Designing a minibinder against a DUF6457 protein

The helical site on this DUF6457 domain-containing protein from Actinomycetes posed a problem of mixed chemistry. Leucines and isoleucines lay among arginines, histidines, a lysine and several acids, so a binder had to cover greasy surface while accommodating groups that are costly to take out of water.

Target: MSQKHEKSDRDIETAHQWLQTAAAELGVDPGLLRPVIKDLLDLTRDVAHGPSRPAAPLTAFLVGLASGGAIPGGTGQEEAVAVIRERIGRVSGLIRENYGTGAAAEK

Starting 80-residue binder: SEIEELIDMIEELIERVENGEDDAEDGKQYIAATKFIILELEREAAAAASAGSGVEEDEALLEIAKAKLKEYKKKVKALQ

All structures, and all judgments of whether a replacement strengthened, weakened or preserved binding, were computed rather than measured. Each mutant was built on the best design so far and compared with it. Residues belong to the binder unless assigned to the target.

The first mutant, p.Glu21Ile, altered a loop residue whose backbone hydrogen-bonded to target Arg45. It was predicted to keep the starting affinity and was not retained. Isoleucine made the same bond, which needs no particular side chain.

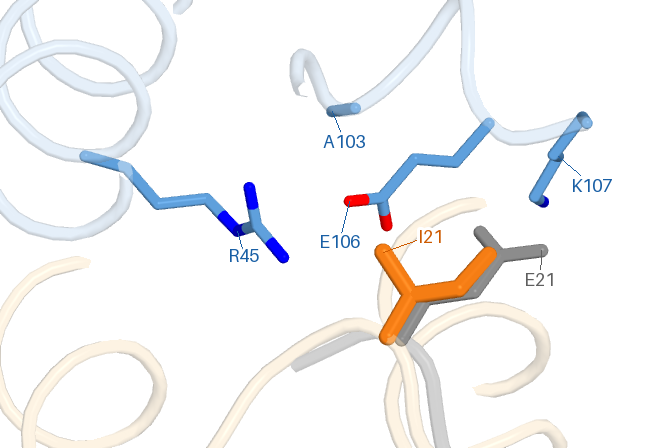
The p.Glu21Ile site, with the old side chain gray, the new one orange and target residues, including Arg45, blue. Only one of the repeated predictions is pictured each time, with dashes for its possible hydrogen bonds; the text goes by what most predictions agree on, which may be fewer bonds.

Next came p.Thr34Ile, p.Glu40Asp and p.Lys73Glu. Only Glu40, on helix 2, had steady contacts, hydrogen-bonding to target His16 and pairing with target Arg34. In a word, the prediction was better, and all three were carried forward. The shorter Asp40 kept both interactions, while Leu41 and Arg43 gained packing against those target residues. The helix may have settled closer, though no single replacement could be credited.

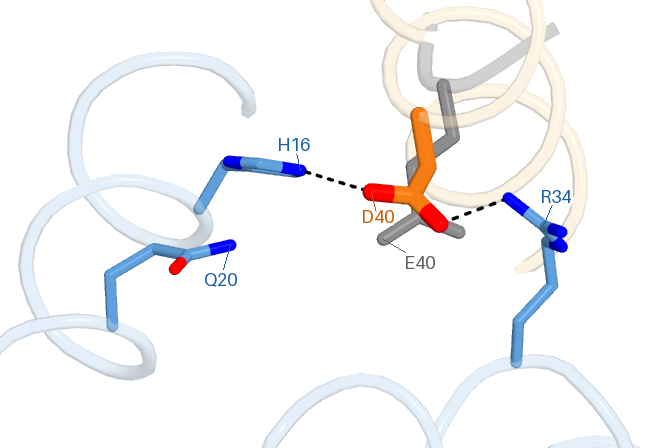
The p.Glu40Asp replacement beside target His16, Gln20 and Arg34.

With p.Arg16Glu and p.Ala33Gly, the changes fell on a helix 1 arginine, paired with target Asp42 but close to target Lys38 and Arg45, and an alanine resting on target Ile37. The pair improved predicted binding and was kept. Glu16 had no steady contact and Gly33 only grazed the surface, but Asp23 and Asp26 gained salt bridges to target Arg53 as bridges elsewhere were lost. Relief of charge repulsion plausibly contributed.

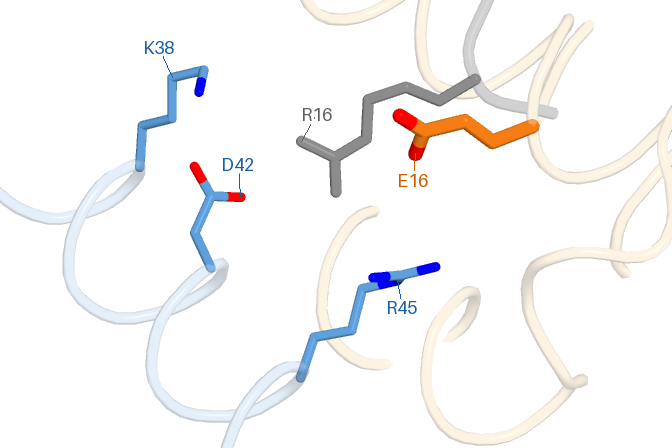
The p.Arg16Glu replacement near target Lys38, Asp42 and Arg45.

Another mutant combined p.Glu21Lys, p.Leu41Phe and p.Arg43Lys. Glu21 now only brushed the target, Leu41 lay against target Arg34, and Arg43 hydrogen-bonded to target His16. Affinity was expected to hold, and the set was left behind. Phe41 and Lys43 packed against the same partners, suggesting that the lost hydrogen bond mattered little.

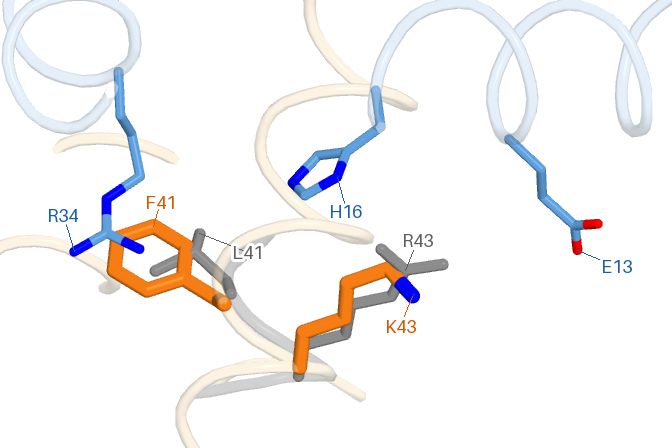
The p.Arg43Lys and p.Leu41Phe replacements with target Glu13, His16 and Arg34.

The pair p.Tyr30Asp and p.Phe36Trp changed two aromatics on helix 2. Tyr30 covered target Leu41 and Arg45 and hydrogen-bonded to target Asp42, while Phe36 sat against target His16, Leu19 and Ile37. The computed verdict was worse. Trp36 touched more residues, but Asp30 scarcely reached target Leu41. Losing the tyrosine may have outweighed any added packing.

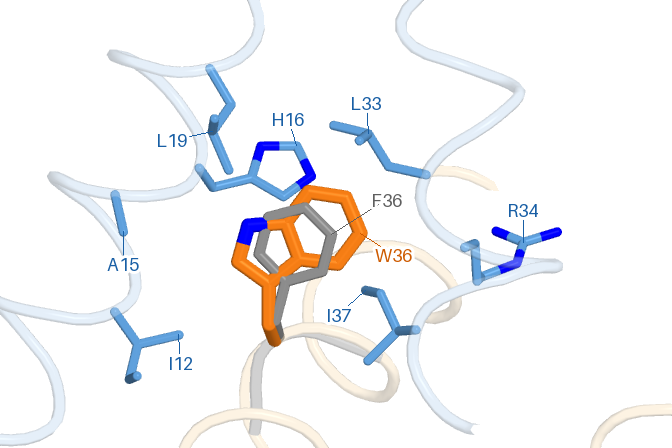
The p.Phe36Trp replacement among target His16, Leu19, Leu33 and Ile37.

On helix 1, p.Glu2Tyr replaced an acid salt-bridged to target Arg34. It impaired modelled binding. Tyrosine packed against that arginine and hydrogen-bonded to its backbone, apparently a poor substitute for charge pairing.

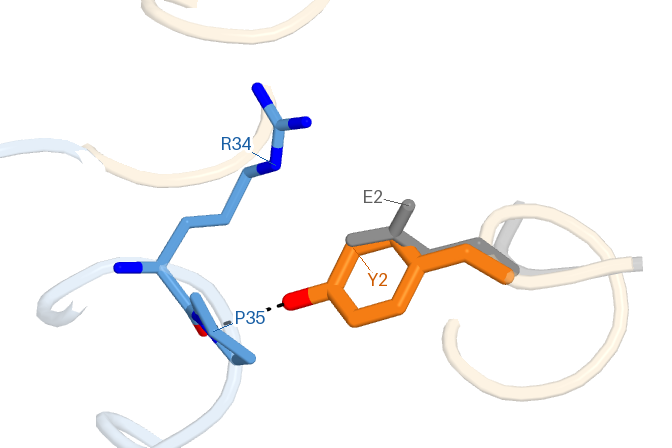
The p.Glu2Tyr replacement beside target Arg34 and Pro35.

Then p.Phe36His exchanged the ring lying against target His16, Leu19 and Ile37. This mutant was predicted to lose affinity. Histidine no longer reached target Leu19, and neighboring Lys35 and Leu39 each lost a contact. A smaller, more polar ring presumably suited this greasy patch less well.

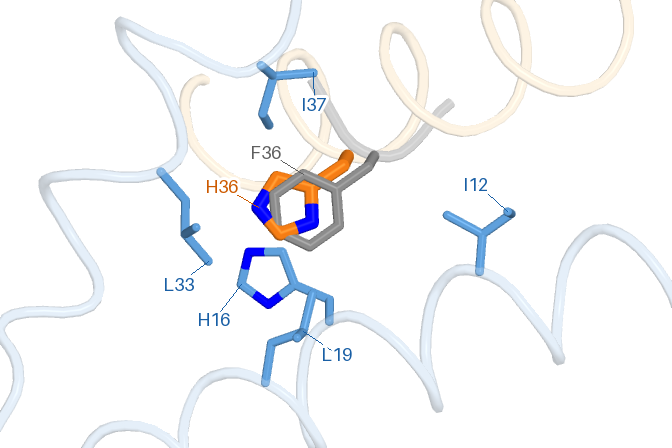
The p.Phe36His replacement with target His16, Leu19 and Ile37.

The p.Asp40Trp mutant changed the acid linking target His16 and Arg34. The prediction, in short, was far worse. Tryptophan spread across more surface, including target Pro30, Leu33 and Ile37, but made neither the hydrogen bond nor the salt bridge. Extra packing evidently could not repay their loss.

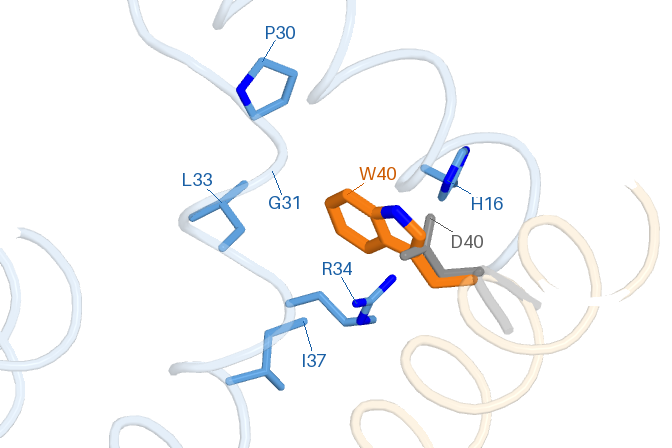
The p.Asp40Trp replacement among target His16, Pro30, Leu33, Arg34 and Ile37.

Back in the loop, p.Asp22Met replaced an acid that packed and paired with target Arg45. It improved predicted binding and was carried forward. Methionine only skimmed the arginine, but Asp26 now paired with it, and Glu25 with target Arg53. Thinning a crowded cluster of acids may have let the others find better arrangements.

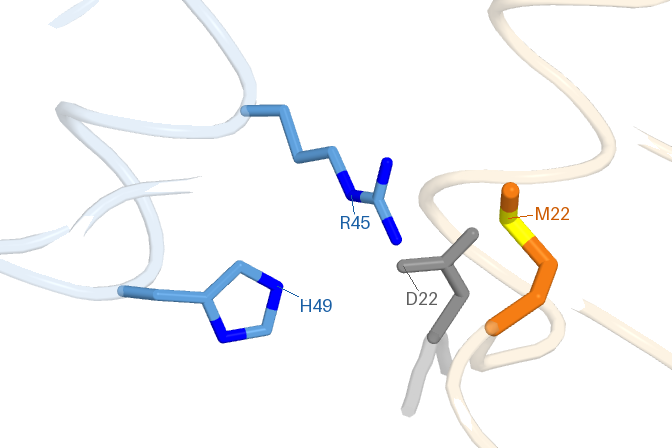
The p.Asp22Met replacement near target Arg45 and His49.

The replacements p.Glu18Lys, p.Ser53Glu and p.Lys77Ala fell on helix 1, a loop and helix 3, at positions without steady target contacts. Computed affinity stayed about level, and none was kept. The new residues likewise stayed out of the interface.

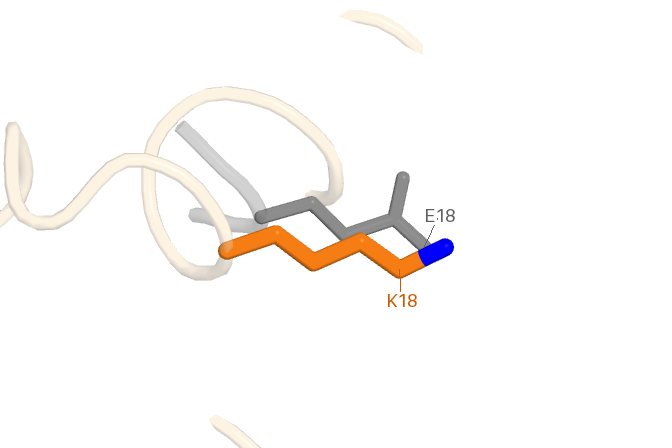
The p.Glu18Lys replacement, with no target residue close enough to draw.

Next were p.Glu12Arg, at a helix 1 position with no steady partner, and p.Glu21Asp, where the backbone bonded to target Arg45. The prediction was neutral, so the best design so far stood. The backbone bond survived, and Arg12 approached target Lys38 without evident cost, perhaps because water screened the like charges.

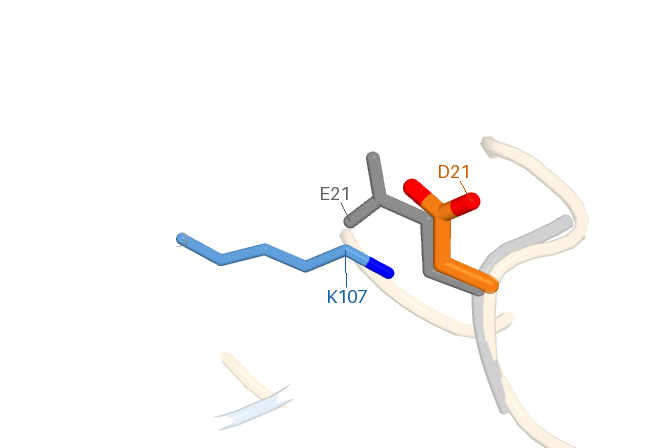
The p.Glu21Asp replacement near target Lys107.

Combining p.Glu2Leu and p.Glu12Gly changed one acid paired with target Arg34 and one without a partner. This impaired predicted binding. Leu2 hardly met the arginine, and Gly12 made no steady contact. The missing salt bridge was again a likely cause, although glycine could also have destabilized the helix.

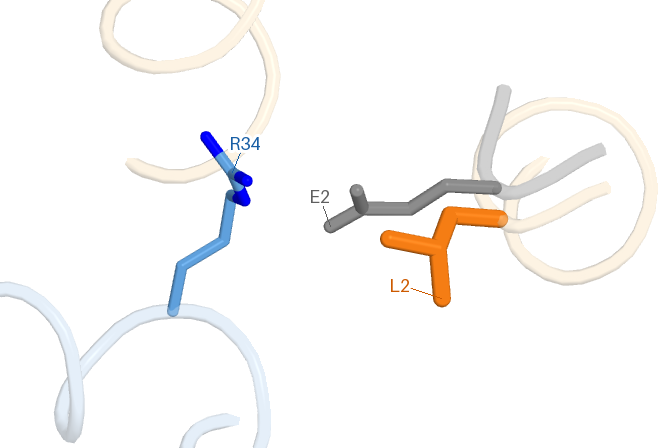
The p.Glu2Leu replacement beside target Arg34.

In the mutant carrying p.Tyr30Gln and p.Leu41Val, the old tyrosine had contacted target Leu41, Asp42 and Arg45, and the leucine target Arg34. A large loss of affinity was predicted. Val41 kept its partner, whereas Gln30 retained only target Leu41. That pointed to the tyrosine's ring and hydroxyl, though position 30 was never changed alone.

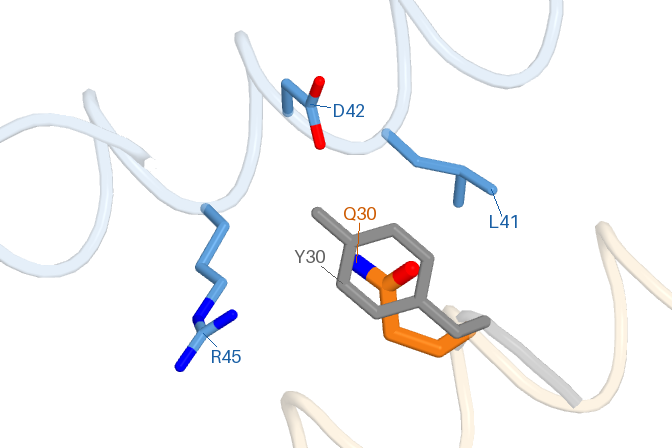
The p.Tyr30Gln replacement with target Leu41, Asp42 and Arg45.

On helix 1, p.Met9Ile and p.Glu16Asp altered a methionine resting on target Lys38 and a glutamate that by now paired with target Arg45. The modelled effect was neutral, and neither was adopted. Both interactions persisted, suggesting that chemical character counted for more here than exact shape.

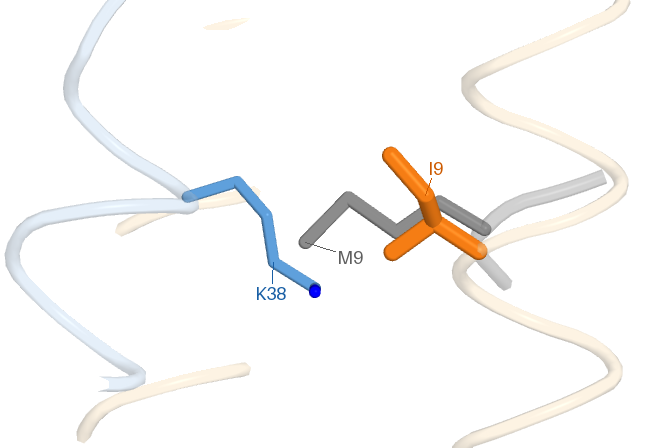
The p.Met9Ile replacement against target Lys38.

Both p.Glu16Tyr and p.Met22Ser lay near target Arg45, which Glu16 had paired with and Met22 had grazed. Together they weakened computed binding. Tyr16 offered only packing, Ser22 remained marginal, and Glu25 lost its bridge to target Arg53. Poorer charge pairing was the likely explanation.

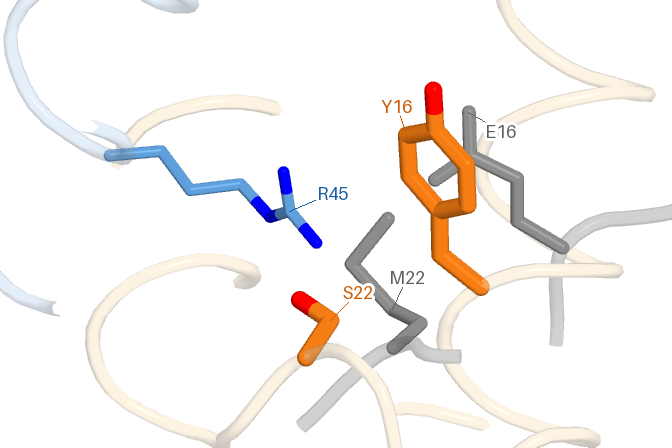
The p.Glu16Tyr and p.Met22Ser replacements around target Arg45.

Then came p.Asp26Gln and p.Phe36Ser on helix 2. Asp26 had bridged target Arg45 and Arg53 and hydrogen-bonded to target His49, while Phe36 covered the patch around target Leu19. Affinity was expected to fall sharply. Gln26 merely lay against target Arg45, and Ser36 reached only target His16, to which it hydrogen-bonded. Salt bridges and nonpolar packing disappeared together, so their costs could not be separated.

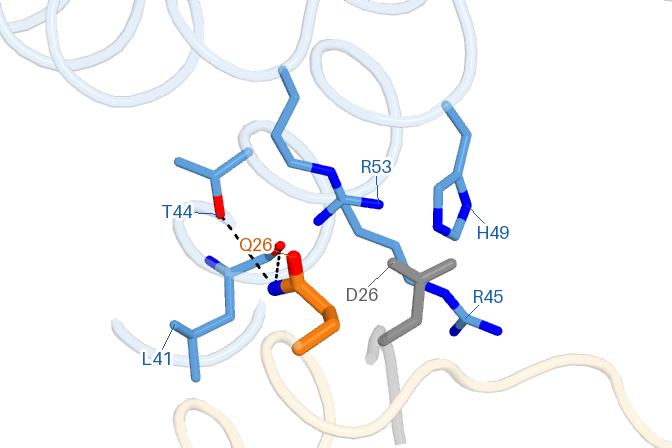
The p.Asp26Gln replacement among target Arg45, His49 and Arg53.

The pair p.Lys35Arg and p.Asp40Gln changed a lysine touching target Ser8 and Ile12, and the acid between target His16 and Arg34. The computed verdict was far worse. Arg35 lost the hydrogen bond to the serine, and Gln40 kept only packing against the arginine. As with tryptophan, losing the carboxylate at position 40 probably hurt, although Arg35 may have contributed.

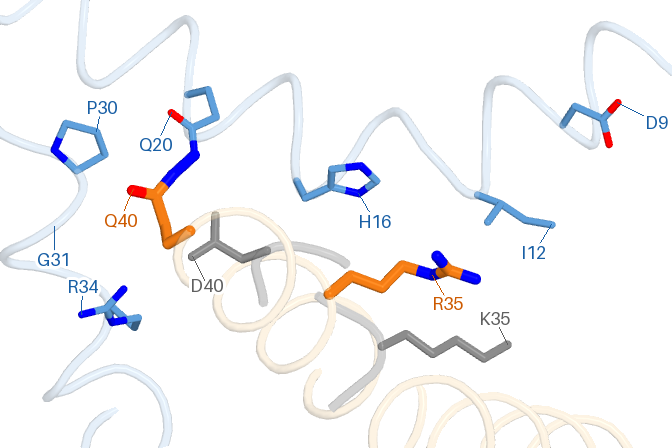
The p.Asp40Gln and p.Lys35Arg replacements with target Ile12, His16 and Arg34.

Another mutant combined p.Glu2Ala, p.Glu25Trp and p.Ile37Val. The glutamates had paired with target Arg34 and Arg53, respectively, and the isoleucine lay against target Arg34 and Ile37. The set impaired predicted binding. Val37 kept both contacts, but Ala2 had none and Trp25 only packed against its arginine, making the lost salt bridges the likeliest cause.

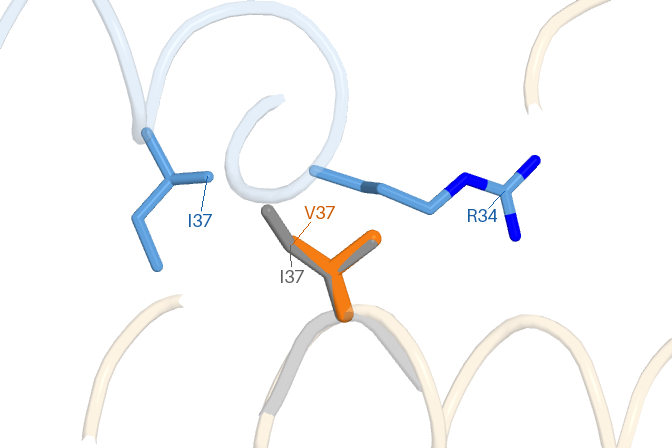
The binder's p.Ile37Val replacement beside target Arg34 and Ile37.

The best design overall carried p.Arg16Glu, p.Asp22Met, p.Ala33Gly, p.Thr34Ile, p.Glu40Asp and p.Lys73Glu. It was predicted to bind far better than the starting design, with a confidently modelled interface.

Final binder: SEIEELIDMIEELIEEVENGEMDAEDGKQYIAGIKFIILDLEREAAAAASAGSGVEEDEALLEIAKAKLKEYEKKVKALQ

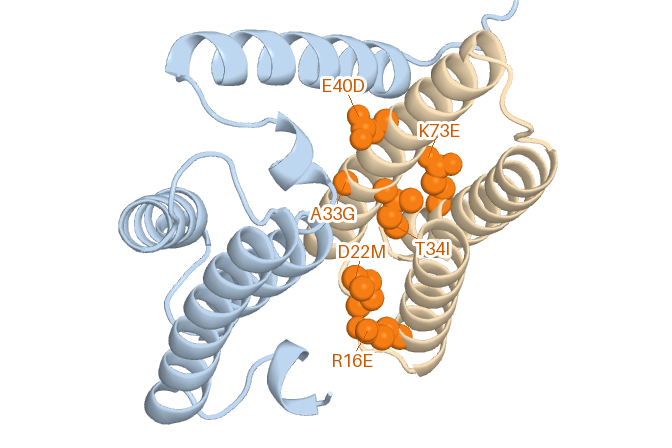
The final complex, with the target pale blue, the binder pale orange and side chains that differ from the start shown as orange spheres.

Taken together, the predictions favored a binder whose second helix carried most of the interface, with aromatics on the target's nonpolar patches and acids facing its arginines. Phe36 suited the patch at target Leu19 and Ile37, while Tyr30 covered target Leu41 and offered its hydroxyl to target Asp42. Asp40 and Asp26 each joined a target arginine to a target histidine, supported by Glu2 at target Arg34, Glu25 at target Arg53 and either acid at position 16 near target Arg45.

Positions 9, 21 and 43 appeared tolerant, and position 22 did better with methionine than with yet another acid. The predictions argued against small or polar substitutes for the two aromatics, and against trading the acids at positions 2 and 40 for neutral side chains, even ones that covered more of the target.